# Side-chain choices in a minibinder against an integron cassette protein

The target is an integron gene cassette protein from Actinomycetes. Its binding site spans several strands and their neighbouring loops, mixing hydrophobic, polar and acidic side chains.

Target sequence: MNTPDFIDCCRTPELGVVRTLYASHHDMESLQQCTSCGTYWFHRFHERIDWTSGDDDLTSWFTALTDEEGARLRIMTEGRNEDLSFLTTRPSWMDDHDGVRRVDGAPDHPWS

The binder is a helical protein of 86 residues that meets this site mainly through helix 2.

Starting binder sequence: QSALELLISIVRSALQNLANGVHPLEVLHMFRRDLQRNYRKFKGKVPEDTIKFFKDRMDALKEAAYSNDKEKFRSILEMYLEKVQQ

Predicted complex (target, then binder):
Amino acid sequence: MNTPDFIDCCRTPELGVVRTLYASHHDMESLQQCTSCGTYWFHRFHERIDWTSGDDDLTSWFTALTDEEGARLRIMTEGRNEDLSFLTTRPSWMDDHDGVRRVDGAPDHPWS
Amino acid sequence: QSALELLISIVRSALQNLANGVHPLEVLHMFRRDLQRNYRKFKGKVPEDTIKFFKDRMDALKEAAYSNDKEKFRSILEMYLEKVQQ
Repeated sequence: MNTPDFIDCCRTPELGVVRTLYASHHDMESLQQCTSCGTYWFHRFHERIDWTSGDDDLTSWFTALTDEEGARLRIMTEGRNEDLSFLTTRPSWMDDHDGVRRVDGAPDHPWS
Repeated sequence: QSALELLISIVRSALQNLANGVHPLEVLHMFRRDLQRNYRKFKGKVPEDTIKFFKDRMDALKEAAYSNDKEKFRSILEMYLEKVQQ
């Protein structure tokens, strides 16, 4: 519903959550899909704790997936980690306190 | 679209995601990022007591998500929605 403005898979993108792949207090991996054009997106979230300022340092990465990659993650056995190393070299949108920018990769695993 | 309508839509989107079975931690993370991304649109346009109401309950919202307490998580989001709509 509240799809970020930089999502560009089609003219009217609208992302919905297909599956929560991982979630913790400070991290998330989400398989999402555009309901308008069907493109799969991998959404990674990370919160960096800054205990001295009280400001939230929230970062998201959005990575467009191929149809094969999205289909594989959709049916992945729960509790098994898919090899996500391909994310580290896949152009992605990074959205943080400083705004949005293109980056040459997204993280391939959650922080602890 | 007014700032209040945007805030209402963000809260309603969180409630809809929760109703669709999205994990409460994911709903929390998307909700907080949506609020942060749009804060400049709220500043000076949303009543200050409404902003304070959200901030005062954010720790409780986080704790409900951390403990996977869907009922409490939903109830806090519903309080947010009621506050914005008054």

All structures and binding effects described here are inferred by computation, not observed in experiments. Each design makes substitutions in the parent sequence, meaning the best binder up to that point.

## Design 1

Problem: Binder H29, in helix 2, hydrogen-bonds to the backbone of target S24 and rests against M28 and F45. What does H29→W do?

Solution: Predicted affinity is much lower. The binder adopts a different pose, with tryptophan against target P4, H43, F45, L58, S60 and F62. The larger ring probably cannot fit where histidine sits.

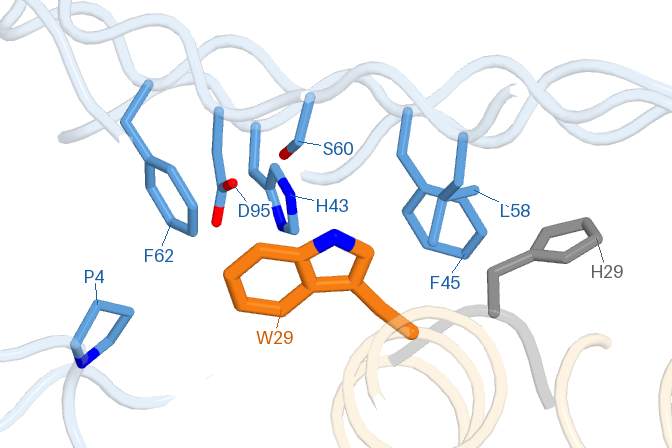
H29→W near target P4, H43, F45 and F62, with the old side chain gray, the new one orange and target residues blue. Dashes in these pictures mark polar contacts in a single prediction; a bond that most other predictions lack is treated as absent in the text.

## Design 2

Problem: Binder R37, further along helix 2, touches target P4 and forms a salt bridge with D95. How does R37→Q compare?

Solution: The modelled interface improves, and this becomes the parent sequence. Glutamine lies against target D95 and hydrogen-bonds to the D96 backbone, while binder R33 gains contact with target P4. A smaller, neutral neighbour may let R33 settle more comfortably.

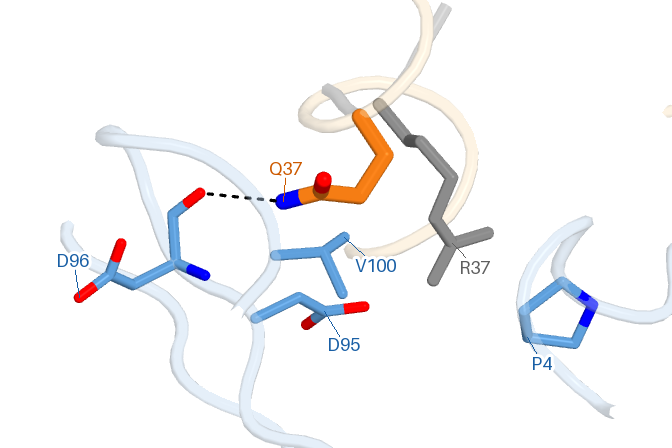
R37→Q beside target P4, D95 and D96.

## Design 3

Problem: Early in helix 2, binder L25 contacts target A23, S24 and H25. Binder E26 touches target V17, T20 and M28 and hydrogen-bonds to T20 and S30. What follows from L25→Y/E26→S?

Solution: The modelled interface deteriorates sharply. Tyrosine keeps leucine's partners and adds a hydrogen bond to target H25. Serine retains target T20 and M28 but misses V17 and S30, and binder H23 loses target T20. Tyrosine's bulk or serine's short reach could be responsible; neither is tested alone.

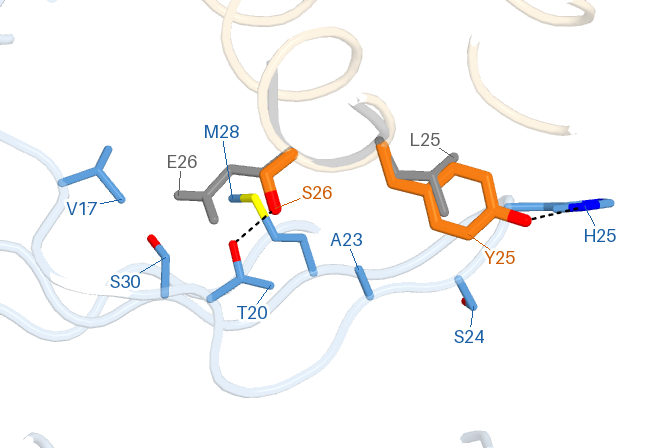
L25→Y/E26→S with target T20, A23, S24, H25 and M28.

## Design 4

Problem: Binder R32, in helix 2, forms salt bridges with target E47 and D56 and leans on L58. What is the effect of R32→Y?

Solution: Predicted affinity is far lower. The binder cannot be placed reliably, so tyrosine's contacts are unknown. A rigid, neutral ring is presumably a poor match for this acidic patch.

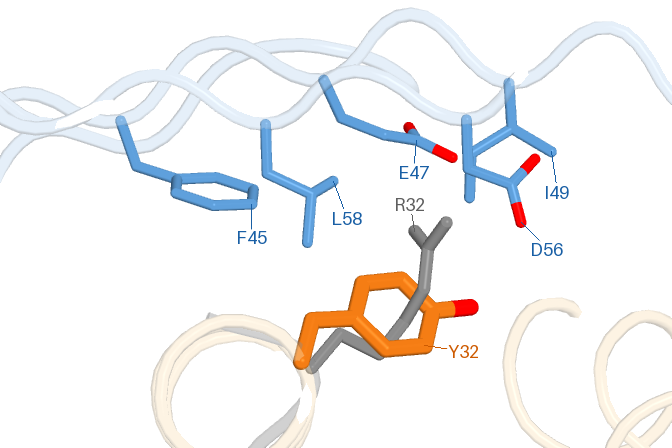
R32→Y with target E47, D56 and L58.

## Design 5

Problem: Binder E26 hydrogen-bonds to target T20 and S30 while lying against V17 and M28. How does E26→L fare?

Solution: The result is a much lower predicted affinity. Leucine touches target V17, M28 and S30 without hydrogen bonding, and neither it nor binder H23 contacts target T20. Its shape may fit poorly here, leaving the lost polar contacts uncompensated.

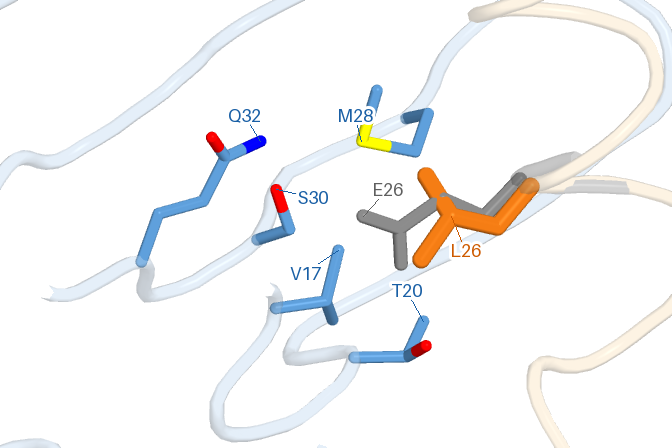
E26→L among target V17, T20, M28 and S30.

## Design 6

Problem: In the parent sequence carrying Q37, binder H29 still meets the target's S24 backbone, M28 and F45. What does H29→W do in this background?

Solution: Again the modelled interface deteriorates greatly. The pose shifts as tryptophan moves against target P4, H43, F45, S60 and F62. Binder K62 gains a salt bridge to target E47, but binder V22, H23 and L25 lose target V17, T20 and S24, respectively. The bulky ring seems to pry that end of the interface loose.

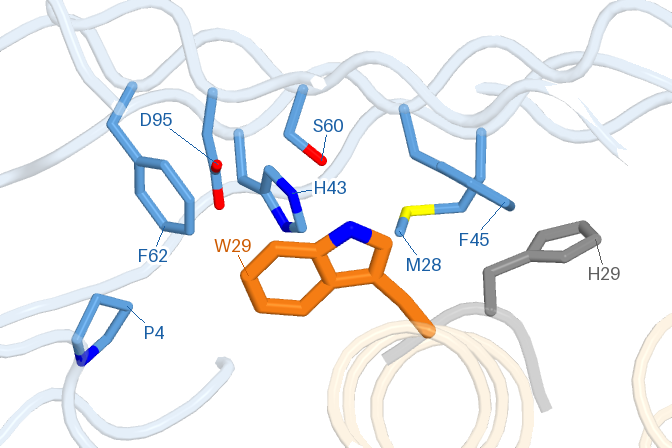
H29→W with target P4, M28, H43, F45 and F62.

## Design 7

Problem: Binder Y66 reaches from helix 3 to target H25. What happens with Y66→Q?

Solution: Predicted affinity is much lower. Glutamine still touches target H25, so the contacts alone do not explain the drop. An aromatic ring may offer the histidine a broader, firmer surface.

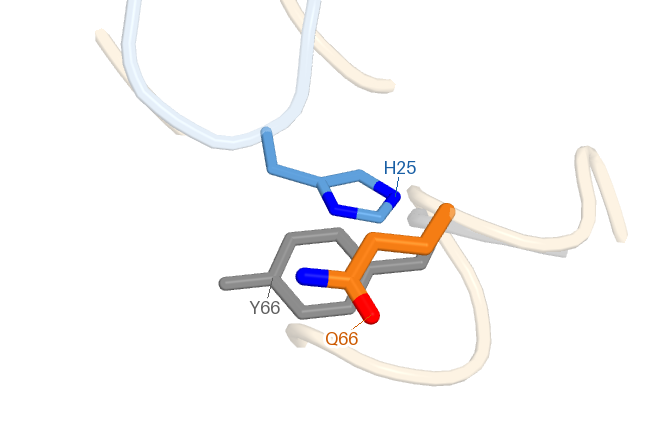
Y66→Q next to target H25.

## Design 8

Problem: The acidic side chain of binder E26 accepts hydrogen bonds from target T20 and S30. How does the complex respond to E26→R?

Solution: The modelled interface deteriorates severely. No trustworthy arrangement of the complex emerges. Arginine is longer and oppositely charged, and is probably hard to accommodate beside target V17 and M28.

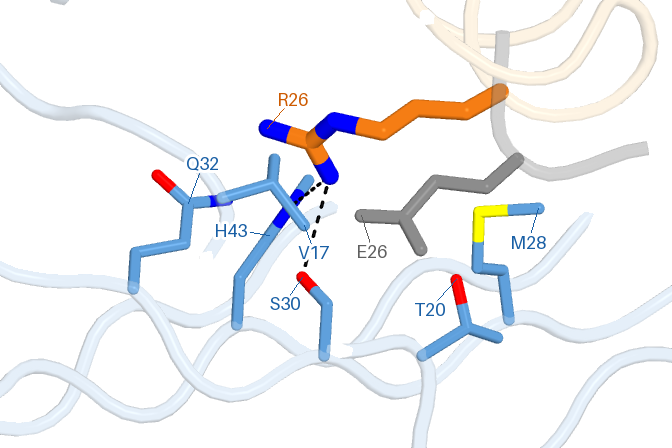
E26→R with target V17, T20, M28 and S30.

## Design 9

Problem: Binder R32 pairs with target E47 and D56 and touches L58. What comes of R32→K, which keeps the positive charge?

Solution: Predicted affinity is far lower. Lysine holds target E47 and L58 but loses D56, and binder Q37 loses target D95 and D96. Charge alone appears insufficient: arginine's broad guanidinium group can span acidic residues more readily than lysine's compact amine.

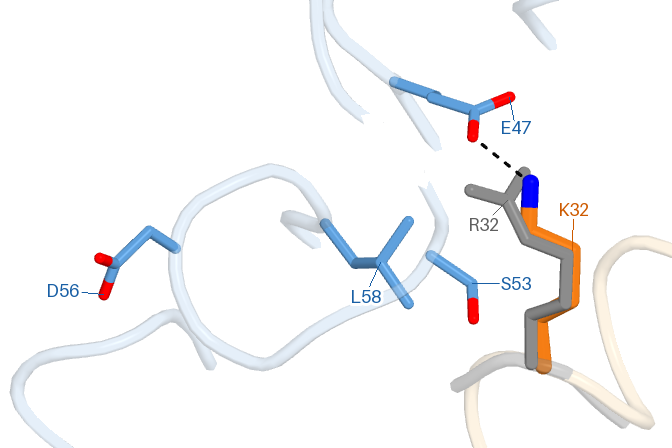
R32→K near target E47, D56 and L58.

## Design 10

Problem: Binder Q36, in helix 2, rests on target L58 and hydrogen-bonds to its backbone. What does Q36→K change?

Solution: The modelled interface deteriorates. Lysine still touches target L58 but bonds to the D56 backbone instead, and binder Q37 loses target D95 and D96. Glutamine's amide, which can both donate and accept hydrogen bonds, may suit the strand backbone better.

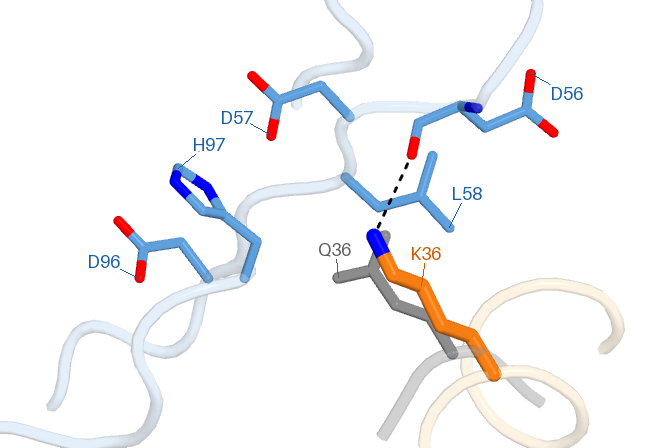
Q36→K with target D56, L58 and H97.

## Design 11

Problem: Binder R33, midway along helix 2, contacts target P4 and F62 and forms a salt bridge with D95. How does R33→M fare?

Solution: Predicted affinity is higher, and M33 joins Q37 in the parent sequence. Methionine nestles among target M1, F45, L58, S60 and D95, while binder Q37 moves its hydrogen bond from the target's D96 backbone to D95. Flexible, nonpolar packing on the strands probably outweighs the lost salt bridge.

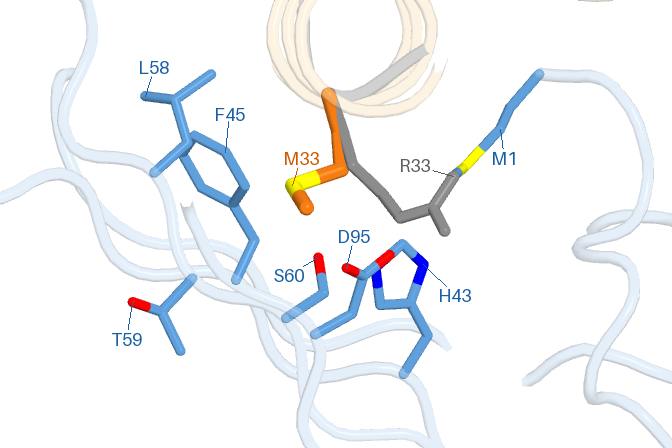
R33→M among target M1, F45, L58, S60 and D95.

## Design 12

Problem: Binder Q16, in helix 1, has no persistent contact with the target. What is the effect of Q16→R?

Solution: Predicted affinity is essentially unchanged, and the parent sequence keeps Q16. Arginine finds no lasting partner either, which suggests that this position lies outside the interface.

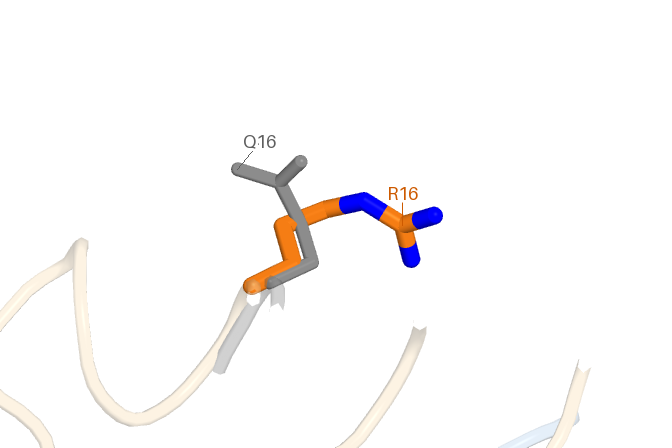
Q16→R, with no target residue near enough to show.

## Design 13

Problem: Binder L25 lies along target A23, S24 and H25. What follows from L25→V?

Solution: This design has lower predicted affinity. Valine touches only target A23. Although still hydrophobic, it appears too short to cover the adjoining loop.

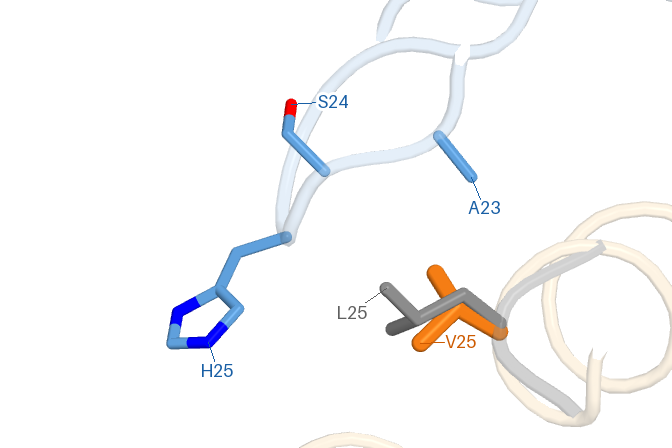
L25→V beside target A23, S24 and H25.

## Design 14

Problem: With M33 in place, binder E26 still contacts target V17, T20 and M28 and hydrogen-bonds to T20 and S30. What does E26→V do?

Solution: The modelled interface is about as good as before, and E26 stays. Valine sits against target T20 and M28, while binder H23 loses target T20 and binder Q37 loses its bond to target D95. Glutamate's hydrogen bonds thus seem dispensable here. Compact valine may fit where leucine does not, though their parent sequences differ.

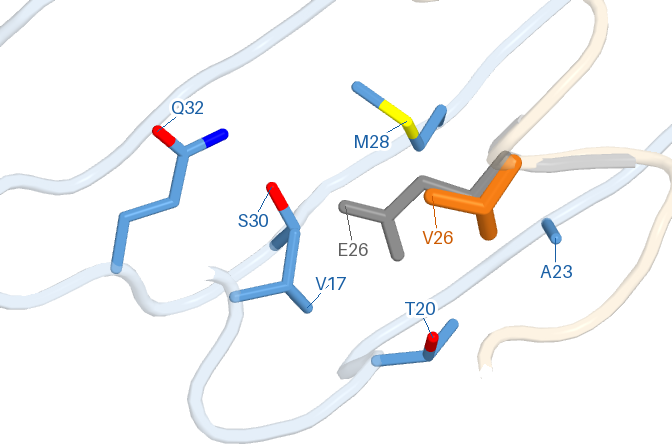
E26→V with target V17, T20, M28 and S30.

## Design 15

Problem: Binder E26 bonds to target T20 and S30, and binder Q37 to target D95. How does E26→M/Q37→L compare?

Solution: The modelled interface deteriorates markedly. Methionine meets target T20, A23 and M28, and leucine meets target P4, F6 and D95. Binder R32 gains packing against target D56, and binder K62 a salt bridge to target E47, but binder S9, S13 and V22 lose contacts. The missing hydrogen bonds or altered packing may be the cause, and neither substitution can be singled out.

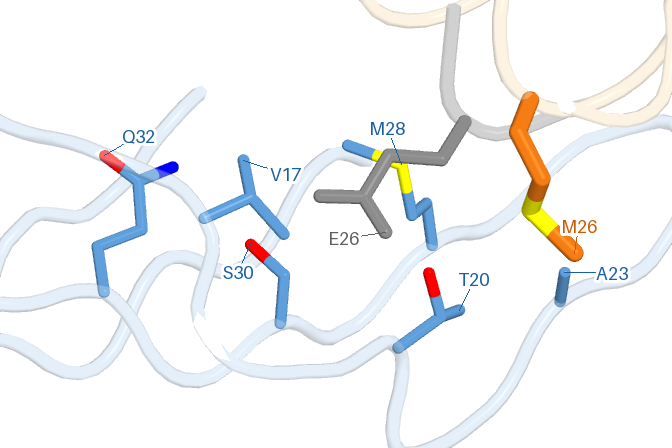
E26→M near target T20, A23 and M28.

## Design 16

Problem: Binder S9, in helix 1, hydrogen-bonds to target N2. Binder Q36 bonds to the target's L58 backbone and touches L58 and H97. What happens with S9→P/Q36→G?

Solution: Predicted affinity is much lower. P9 touches target M1 and shares a backbone hydrogen bond with it, but G36 has no stable partner. Binder M30 and M33 lose target M28 and D95, respectively. Proline and glycine both tend to destabilize helices, so either could contribute.

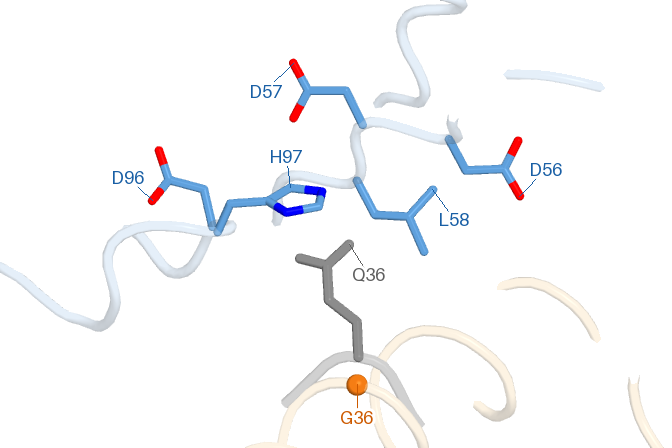
Q36→G with target D56, L58 and H97.

## Design 17

Problem: Binder H29 bonds to the target's S24 backbone and now touches its H25, M28 and F45. What comes of H29→K?

Solution: The modelled interface deteriorates greatly. Lysine bonds to the backbones of target S24 and H25 and contacts H26, D27, M28 and F45. Meanwhile, binder L25 loses target H25 and binder M30 loses target M28. Histidine's compact ring probably fits with less disturbance to its neighbours.

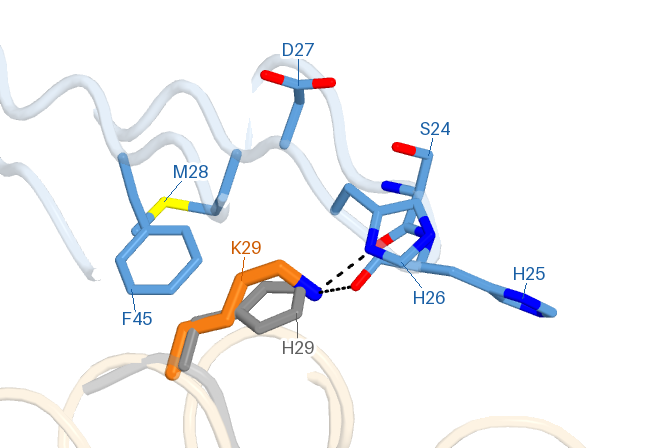
H29→K among target S24, H25, H26, D27, M28 and F45.

## Design 18

Problem: Binder Q37 hydrogen-bonds to target D95, while binder Y39, also in helix 2, makes no lasting target contact. How does Q37→R/Y39→K fare?

Solution: Predicted affinity is higher, and both substitutions enter the parent sequence. R37 regains contact with target P4 and the salt bridge to D95, while K39 only grazes target D55. Binder M33 adds target T59, although binder S9 and S13 release the target's N-terminus. Arginine may suit position 37 now that binder R33 no longer competes for target D95, but K39 may also help near this acidic surface, and their effects are not separated.

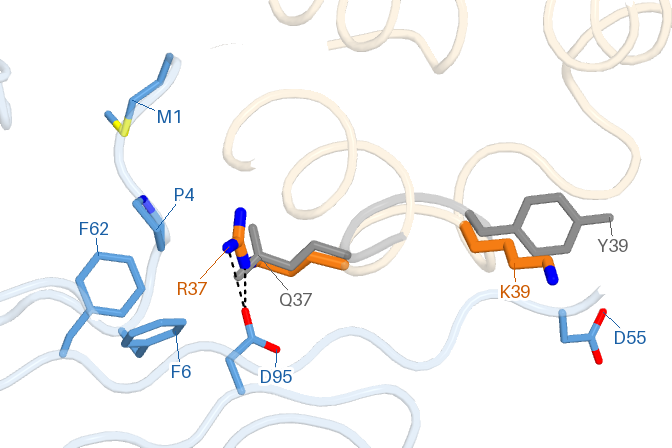
Q37→R/Y39→K with target P4, D55 and D95.

## Design 19

Problem: Binder Q1, at the start of the chain, has no regular target partner, while binder R32 engages target E47, D56 and L58. What does Q1→W/R32→M do?

Solution: Predicted affinity is lower, so the parent sequence stands. W1 finds no stable contact, and M32 keeps only target L58. Binder K62 picks up target E47, but binder L25 and M33 lose target H25 and T59, respectively. Losing arginine's salt bridges is the likelier cause, perhaps cushioned by K62, though the substitutions are only tested together.

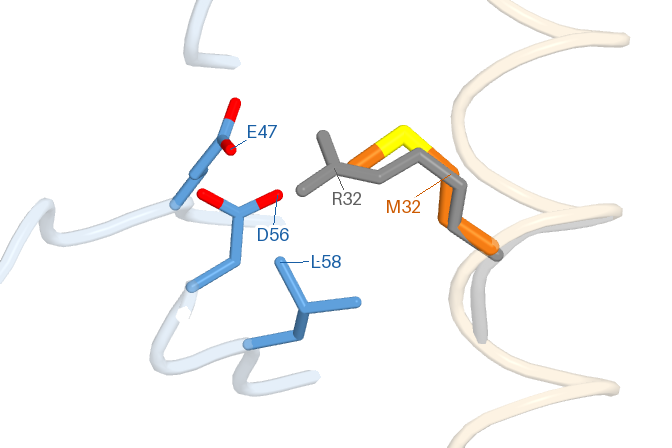
R32→M beside target E47, D56 and L58.

## What the target wants from a binder

Design 18 is the best overall, with far higher predicted affinity than the start and a confidently modelled interface. Because position 37 returns to arginine, its net substitutions are R33→M/Y39→K.

Final binder sequence: QSALELLISIVRSALQNLANGVHPLEVLHMFRMDLQRNKRKFKGKVPEDTIKFFKDRMDALKEAAYSNDKEKFRSILEMYLEKVQQ

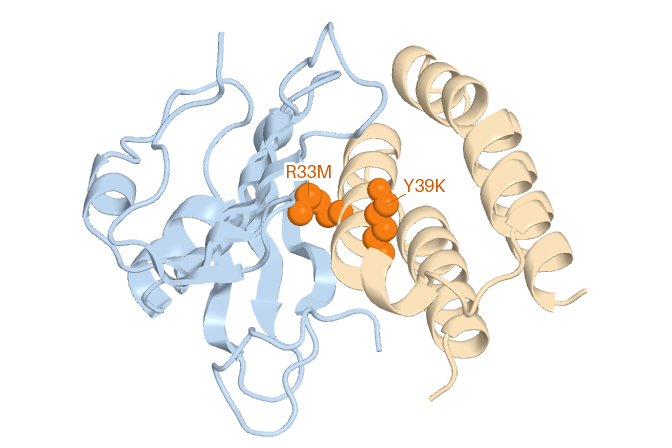
The final complex, with the target pale blue, the binder pale orange and the side chains of R33→M/Y39→K as orange spheres.

The predictions favor an interface carried by helix 2. At its centre, they prefer flexible, nonpolar methionine at binder position 33, against target F45 and L58, and compact histidine at 29, bonded to the target's S24 backbone. Around these, they favor arginine at 32 to span target E47 and D56, and glutamine at 36 for the target's L58 backbone. Binder position 37 does best with a polar partner for target D95: glutamine alongside binder R33, or arginine alongside binder M33 and K39.

At the other end of the site, the models favor leucine at binder position 25 and tyrosine at 66, both against target H25. Binder position 26 accepts glutamate or, in the background tested, valine, each in contact with target T20 and M28.

The predictions argue against tryptophan or lysine at binder position 29, leucine or arginine at 26, valine at 25, lysine at 36, glutamine at 66 and replacing R32. They also disfavor the combination of proline at 9 and glycine at 36. Across these models, a side chain's fit with its neighbours seems to matter more than the new contacts it makes.